Nanobody design against the small ribosomal subunit protein bS6

The site on bS6, a small ribosomal subunit protein from Bacillota, posed a problem of mixed chemistry. It offered a beta strand with backbone groups free to pair, flanked by exposed nonpolar side chains, an arginine and a partly polar helix. A binder had to cover the greasy surface without burying polar groups that lacked partners. Every structure, and every gain, loss or lack of effect described here, was estimated by computation and not measured.

Target sequence: MAKVNAKYEAMVVFSLAKGEDAVKELIEKFKAQIEENATLESVDESWGKRKLAYPINDELDGYYVIYTFESTPAYPAEFTRKVNITDGVLRSLVTVK

Starting nanobody: QVQLVESGGGLVQAGGSLRLACIASGRTDSIYIMAWFRQAPGKEREFVAAISRSGDNTYYGESVKGRFTISRDNAKNTVYLQMNRLKPEDTAVYFCAAGKVVFFTDLPEEVLDFWGQGTQVTVSS

The two are predicted to dock like this:
Amino acid sequence: MAKVNAKYEAMVVFSLAKGEDAVKELIEKFKAQIEENATLESVDESWGKRKLAYPINDELDGYYVIYTFESTPAYPAEFTRKVNITDGVLRSLVTVK
Amino acid sequence: QVQLVESGGGLVQAGGSLRLACIASGRTDSIYIMAWFRQAPGKEREFVAAISRSGDNTYYGESVKGRFTISRDNAKNTVYLQMNRLKPEDTAVYFCAAGKVVFFTDLPEEVLDFWGQGTQVTVSS
Repeated sequence: MAKVNAKYEAMVVFSLAKGEDAVKELIEKFKAQIEENATLESVDESWGKRKLAYPINDELDGYYVIYTFESTPAYPAEFTRKVNITDGVLRSLVTVK
Repeated sequence: QVQLVESGGGLVQAGGSLRLACIASGRTDSIYIMAWFRQAPGKEREFVAAISRSGDNTYYGESVKGRFTISRDNAKNTVYLQMNRLKPEDTAVYFCAAGKVVFFTDLPEEVLDFWGQGTQVTVSS
């Protein structure tokens, strides 16, 4: 049985505490990581700055980015691991499309 | 096309234990995560625990870590929540939920596609 690539959607909510330039650097960091490990299909910033349903680390807003990519099932675990150790990420969530 | 049915709720004294079950039926091959949420009167729904399809990844809310254990029986399409050392603060309606999430730092209820009707858990002092 061959390993099957699937399409994944990763929503990452970035902290605005260090400003919008810091957010842009993180957006590009994760874009590059996905490009190295998967087939990136899109980076959607149209949600942008939004009010959080609940404060996270006393922050009331976050910057939403949606990455869509195709990869093996192993990469979403690695993606999430890297996100979890990154300062400036408030929330992340990966779904199968 | 997925139905989730919870069972196992009831009344228990503080310090006691209960085991909840959530049986999934229908198109269960589309489920990647199963989770428990709870809602106490007058409060927002709160994440309790989640388990991946394989059973290899489990997640717990801070208020229940060390007291609750989530597990699954794939042959029965059933997820269990073992609740030990129950406190009056655990009193709530417990909901089973499911969706296509594979990884998360936290799990907002809005991303879960399927929900059960809930089962009442009441912990007396």

Residues are numbered sequentially along each chain, without an antibody numbering scheme. In the starting model, the binder's CDR3 ran along the target strand, with backbone hydrogen bonds from Lys100 to target Val96, from Val102 and Phe103 to target Val94, and from Thr105 to target Ser92. Binder Val101, Phe104, Pro108 and Val111 gathered around target Leu93, while binder Asp106 formed a salt bridge with target Arg91. This nanobody was the first working design.

Round 1. With F104L, predicted binding was weaker. Binder Phe104 had rested against target Leu93, and the leucine variant could not be placed reliably on the target. Leucine is also hydrophobic, so the loss may reflect the size or flat shape of the ring. The working design was unchanged.

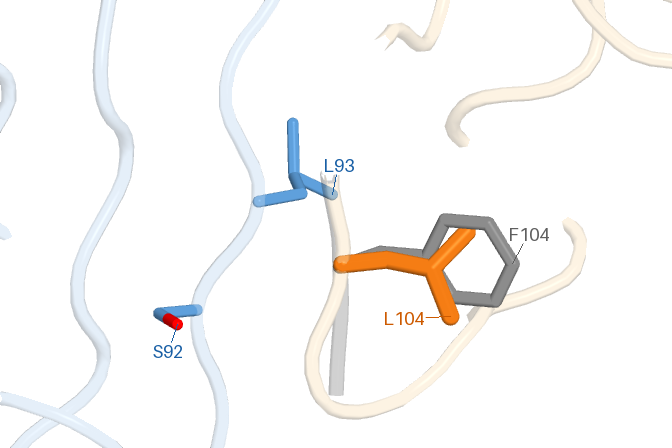
F104L beside target Ser92 and Leu93, with the old side chain in gray, the new one in orange and target residues in blue. Each close-up shows one of several predicted models, with close polar atoms joined by dashes; the text follows the consensus of the predictions, so the two can differ.

Round 2. F103L was predicted to weaken binding and was dropped. Binder Phe103 had lain against Pro76, Ala77 and Thr80 of the target helix while its backbone paired with target Val94. The variant's position was uncertain, but a branched aliphatic group apparently substituted poorly for the ring on this partly polar surface.

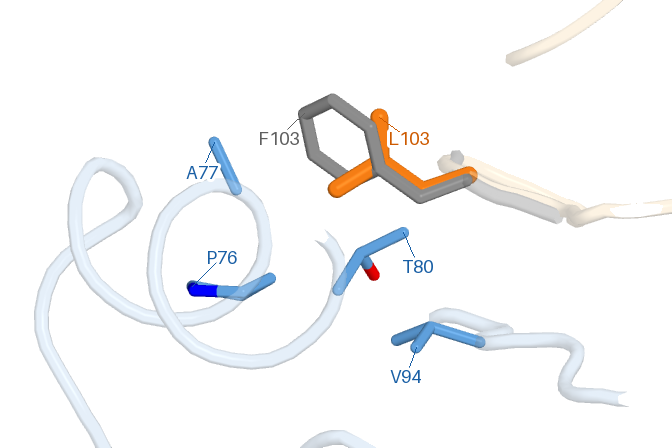
F103L with target Pro76, Ala77, Thr80 and Val94.

Round 3. Predicted affinity decreased with T105E, which was not kept. Binder Thr105 had hydrogen-bonded to the backbone of target Ser92, and glutamate gave no dependable model of the complex. Although target Arg91 was nearby, a long charged side chain may have been costly to fit so close to the paired strands.

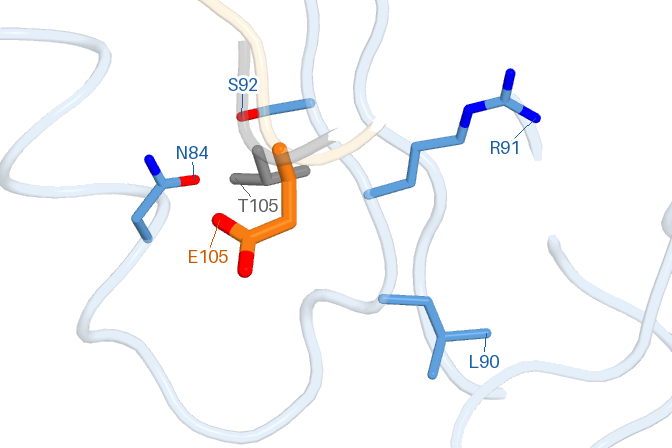
T105E with target Asn84, Leu90, Arg91 and Ser92.

Round 4. The pair F104V+V111G was expected to hurt binding and was set aside. Both binder residues had touched target Leu93, and the variant had no well-defined binding mode. Each substitution removed nonpolar bulk, and glycine may also have loosened the loop, but their shares of the loss could not be separated.

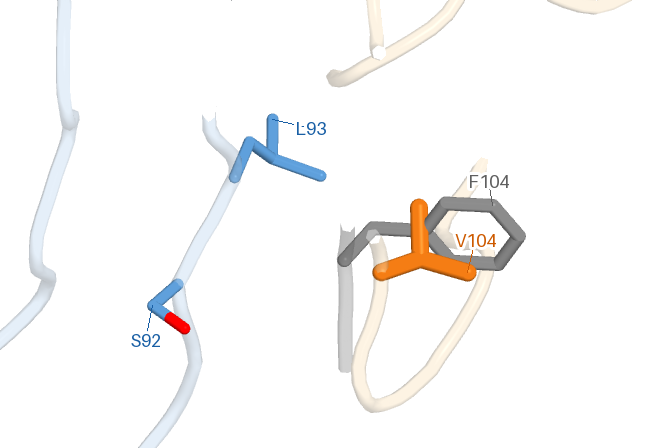
F104V with target Ser92 and Leu93.

Round 5. The modelled interface deteriorated with V102T, so valine stayed. Binder Val102 had met target Val94 through both its side chain and its backbone, whereas the threonine variant's contacts could not be established. Threonine has nearly the same shape as valine, which suggests that a hydroxyl was unwelcome in this nonpolar spot.

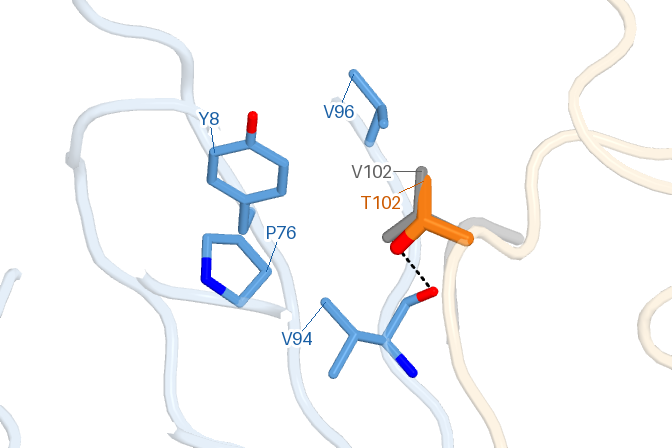
V102T with target Tyr8, Pro76, Val94 and Val96.

Round 6. T105H made predicted binding weaker and was discarded. The hydrogen bonds from binder Thr105 to the target's Ser92 backbone could not be confirmed with histidine, since the docking was uncertain. An imidazole ring may have been too bulky there, or unable to present a polar group at the same distance.

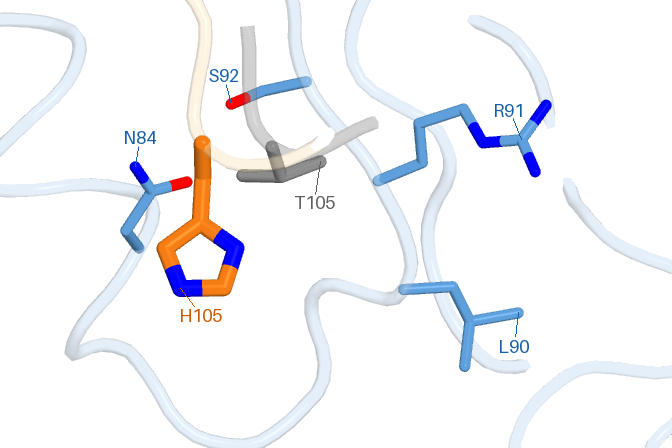
T105H with target Asn84, Leu90, Arg91 and Ser92.

Round 7. V101N lowered predicted affinity, and the working design stood. Binder Val101 had sat against target Leu93 and Thr95, and no trustworthy arrangement emerged with asparagine. An amide is a poor partner for leucine, and asparagine favors extended strands less than valine does, so either property could have contributed.

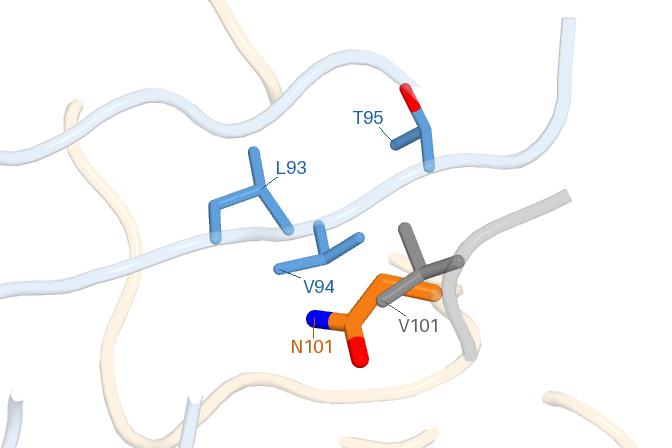
V101N with target Leu93, Val94 and Thr95.

Round 8. F103W was expected to hurt binding and was not adopted. The phenylalanine's contacts with target Pro76, Ala77 and Thr80 gave way to a complex that could not be modelled with confidence. The larger indole may have crowded the helix, and aromatic character alone was evidently not enough at this binder position.

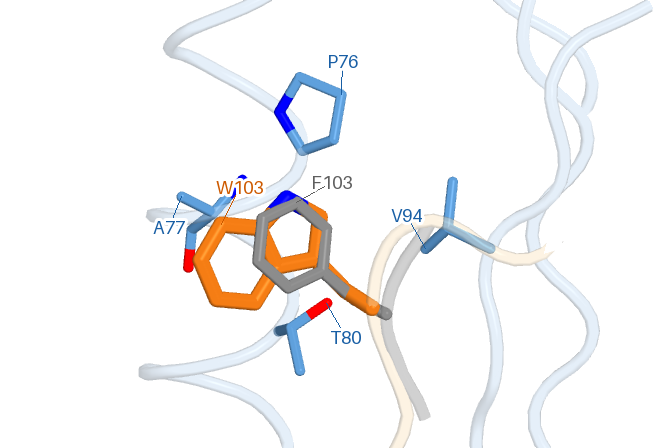
F103W with target Pro76, Ala77, Thr80 and Val94.

Round 9. With V111Y, predicted binding was stronger. Binder Val111 had reached only target Leu93, while tyrosine kept that contact and extended to target Thr95. The broader side chain probably covered more of the sheet's exposed face. Tyr111 entered the working design.

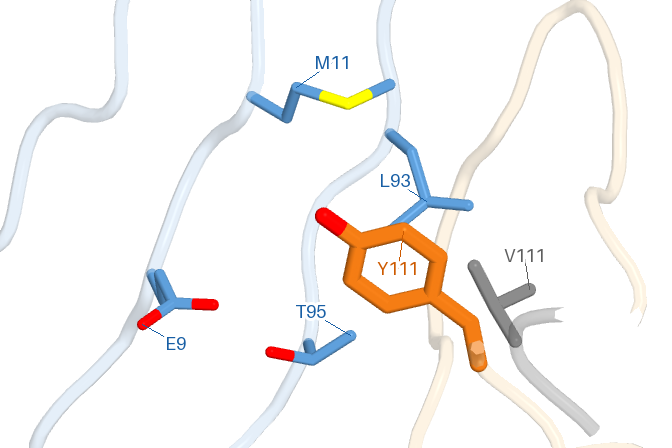
V111Y with target Glu9, Met11, Leu93 and Thr95.

Round 10. Predicted affinity decreased sharply with Y32D+D106K, and neither was kept. Binder Tyr32, in CDR1, had leaned on target Val96, and Asp106 had formed a hydrogen bond to target Tyr54 as well as its salt bridge with Arg91. The variant found no reliable placement. It put a charge near a valine and a lysine near an arginine, either of which could have been responsible.

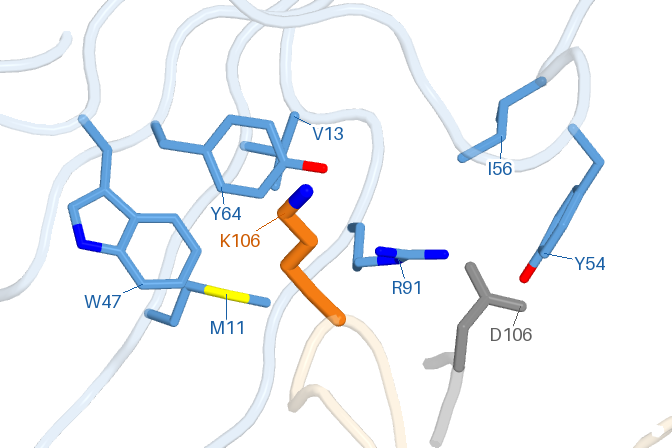
D106K, laid onto the earlier design's pose, with target residues including Tyr54, Tyr64 and Arg91.

Round 11. F104Y+Y111F was predicted to weaken binding greatly and was rejected. Binder Phe104 and Tyr111 had both contacted target Leu93, with Tyr111 also reaching Thr95, but the variant's interface was unresolved. In effect a hydroxyl moved from one ring to the other. The earlier contacts did not explain so large a loss, or show which substitution caused it.

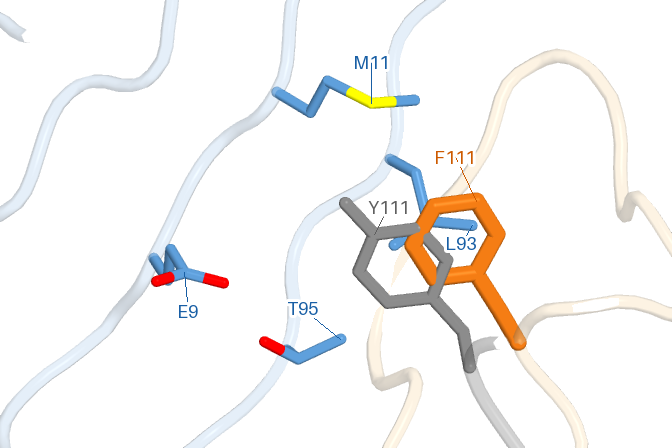
Y111F with target Glu9, Met11, Leu93 and Thr95.

Round 12. The modelled interface deteriorated markedly with F104H+Y111V, leaving the working design as it was. The binder's two rings over target Leu93 became a more polar imidazole and a small valine, and no credible complex resulted. Returning to valine undid the substitution from round 9 and probably accounted for some of the loss, so histidine's own effect remained unknown.

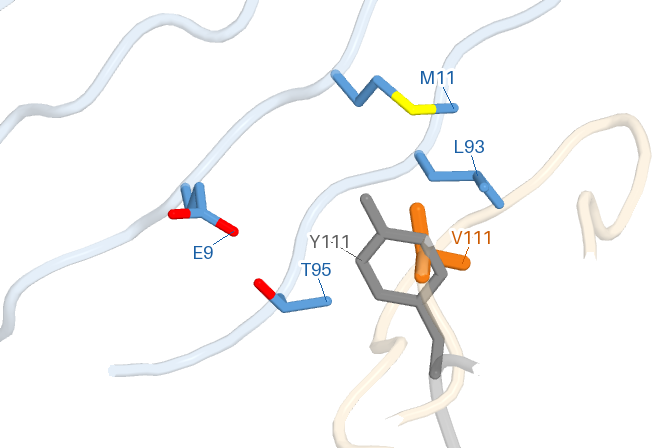
Y111V with target Glu9, Met11, Leu93 and Thr95.

Round 13. Predicted binding was weaker with T105K, which was also dropped. Threonine had bonded to the backbone of target Ser92, and lysine left the binder's position in doubt. Repulsion from target Arg91 was possible, but glutamate and histidine had lost ground too, so size seemed a better common explanation than the sign of the charge.

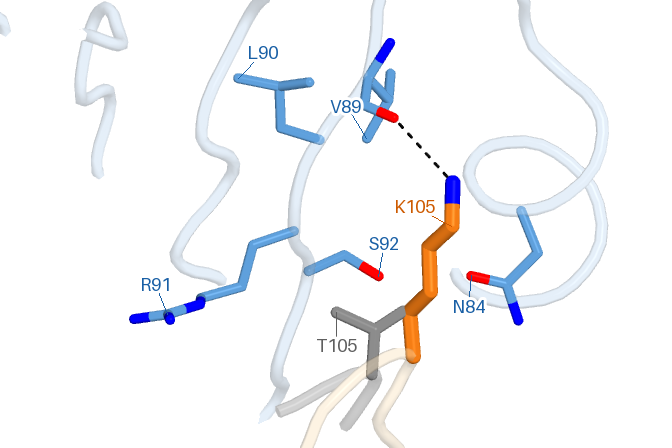
T105K with target Asn84, Val89, Leu90, Arg91 and Ser92.

Round 14. F103S was predicted to strengthen binding. The binder's ring had lain against target Pro76, Ala77 and Thr80. Serine gave up Ala77 but hydrogen-bonded to Thr80 and the Pro76 backbone, still touching Thr80 and pairing with target Val94. Binder Val102 also gained contact with target Tyr8 and Pro76, and binder Thr105 with target Asn84. A small hydroxyl side chain seemingly let the loop settle closer and satisfied polar groups on the helix, in a way that leucine and tryptophan could not. Ser103 was carried forward.

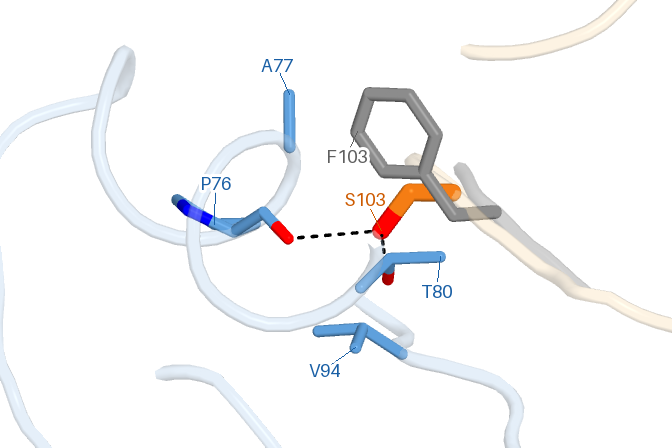
F103S with target Pro76, Ala77, Thr80 and Val94.

Round 15. Predicted affinity increased with T105N+D106F, and both joined the working design. Binder Asn105 preserved the bonds to target Ser92, formed a hydrogen bond with Asn84, which threonine had only touched, and contacted Arg91. Binder Phe106 gave up aspartate's salt bridge to target Arg91 and hydrogen bond to Tyr54, lying against both residues instead. Binder Ser103 lost its close packing with target Thr80. An aromatic ring can sit well against arginine, and exposed salt bridges often contribute little, but neither substitution was tested alone.

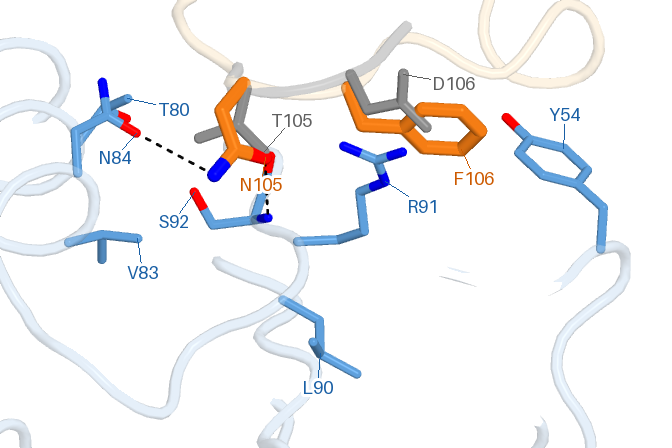
T105N+D106F with target residues including Tyr54, Asn84, Arg91 and Ser92.

Round 16. The modelled interface improved with N57S+P108F, and the pair was retained. Binder Pro108 had only grazed target Leu93, whereas phenylalanine reached Met11, Arg91 and Leu93. Binder position 57, in CDR2, had no consistent target contact before or after. Wider nonpolar coverage by Phe108 was the likelier cause, although it was not isolated. The gain came despite the loss of the hydrogen bond between binder Asn105 and target Asn84.

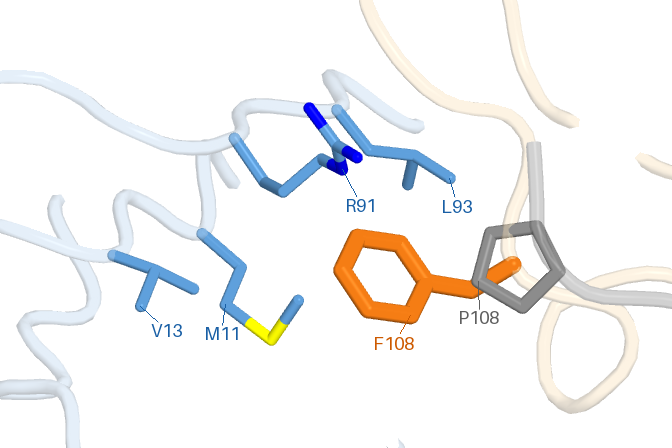
P108F with target Met11, Val13, Arg91 and Leu93.

Round 17. V102I+N105F was expected to hurt binding severely and was not taken further. Binder Val102 had nestled among target Tyr8, Pro76, Val94 and Val96, while Asn105 had touched target Arg91 and bonded to Ser92. The variant could not be docked with any certainty. Both substitutions added bulk along the paired strand, and either might have pushed it out of alignment.

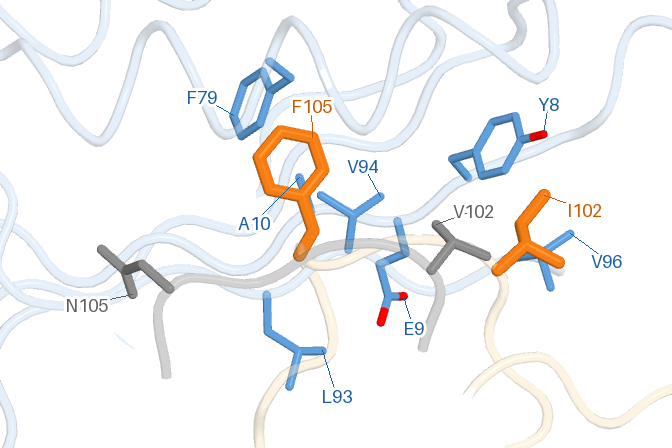
V102I+N105F, laid onto the earlier design's pose, with target residues including Tyr8, Phe79, Val94 and Val96.

Round 18. With F104N, predicted binding was much weaker, so phenylalanine stayed. Binder Asn104 still touched target Leu93, and Asn105 regained its hydrogen bond to target Asn84, so the contacts alone did not explain the drop. Together with the leucine result, it suggested that this position needed the broad nonpolar face of a ring, perhaps also to support the loop.

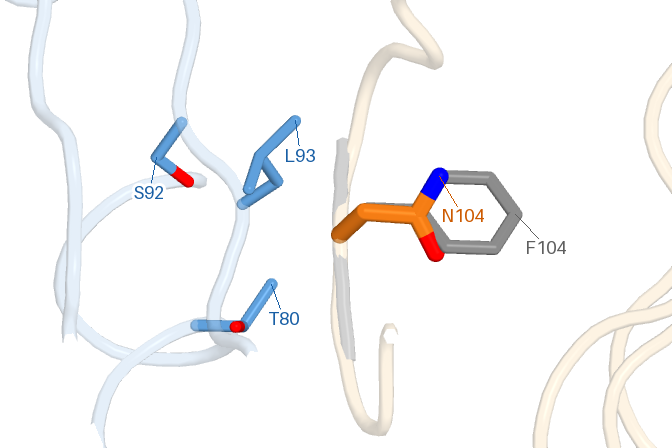
F104N with target Thr80, Ser92 and Leu93.

The best design overall was the working design from round 16, carrying N57S+F103S+T105N+D106F+P108F+V111Y. Its predicted binding was far stronger than that of the starting nanobody, and its interface was modelled with confidence.

Final nanobody: QVQLVESGGGLVQAGGSLRLACIASGRTDSIYIMAWFRQAPGKEREFVAAISRSGDSTYYGESVKGRFTISRDNAKNTVYLQMNRLKPEDTAVYFCAAGKVVSFNFLFEEYLDFWGQGTQVTVSS

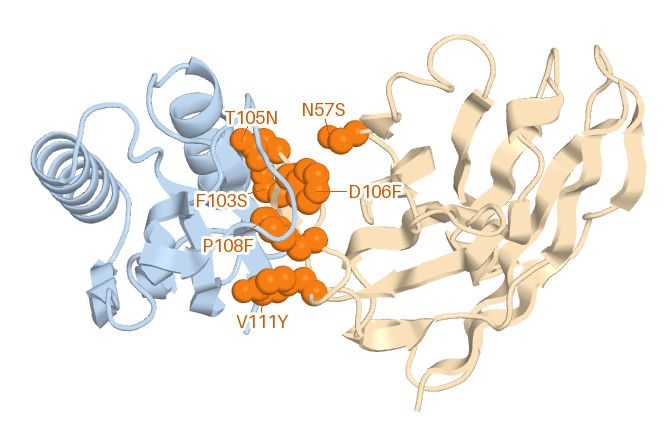
The whole final complex, with the target in pale blue, the binder in pale orange and side chains that differ from the start as orange spheres.

The predictions favored a CDR3 that paired its backbone with target Ser92, Val94 and Val96, through binder residues 100, 102, 103, 105 and 106. Along that stretch they favored compact side chains: nonpolar valines at 101 and 102, a serine at 103 bonding to target Pro76 and Thr80, and asparagine or threonine at 105. Over the face of the sheet they favored aromatic cover, with binder Phe104, Phe108 and Tyr111 around target Leu93 and the last two extending to Met11. Binder Phe106 lay against target Arg91 without need of the salt bridge, and Tyr32 stayed beside target Val96. The support for Asn105, Phe106 and Phe108 came only from paired substitutions.

The predictions argued against polar side chains at binder positions 101 and 102, large hydrophobic ones at 103, long or bulky ones at 105, replacing Phe104, and shrinking Tyr111. Adding charges at 32 and 106 together, by introducing aspartate at the first and reversing it to lysine at the second, was also strongly disfavored.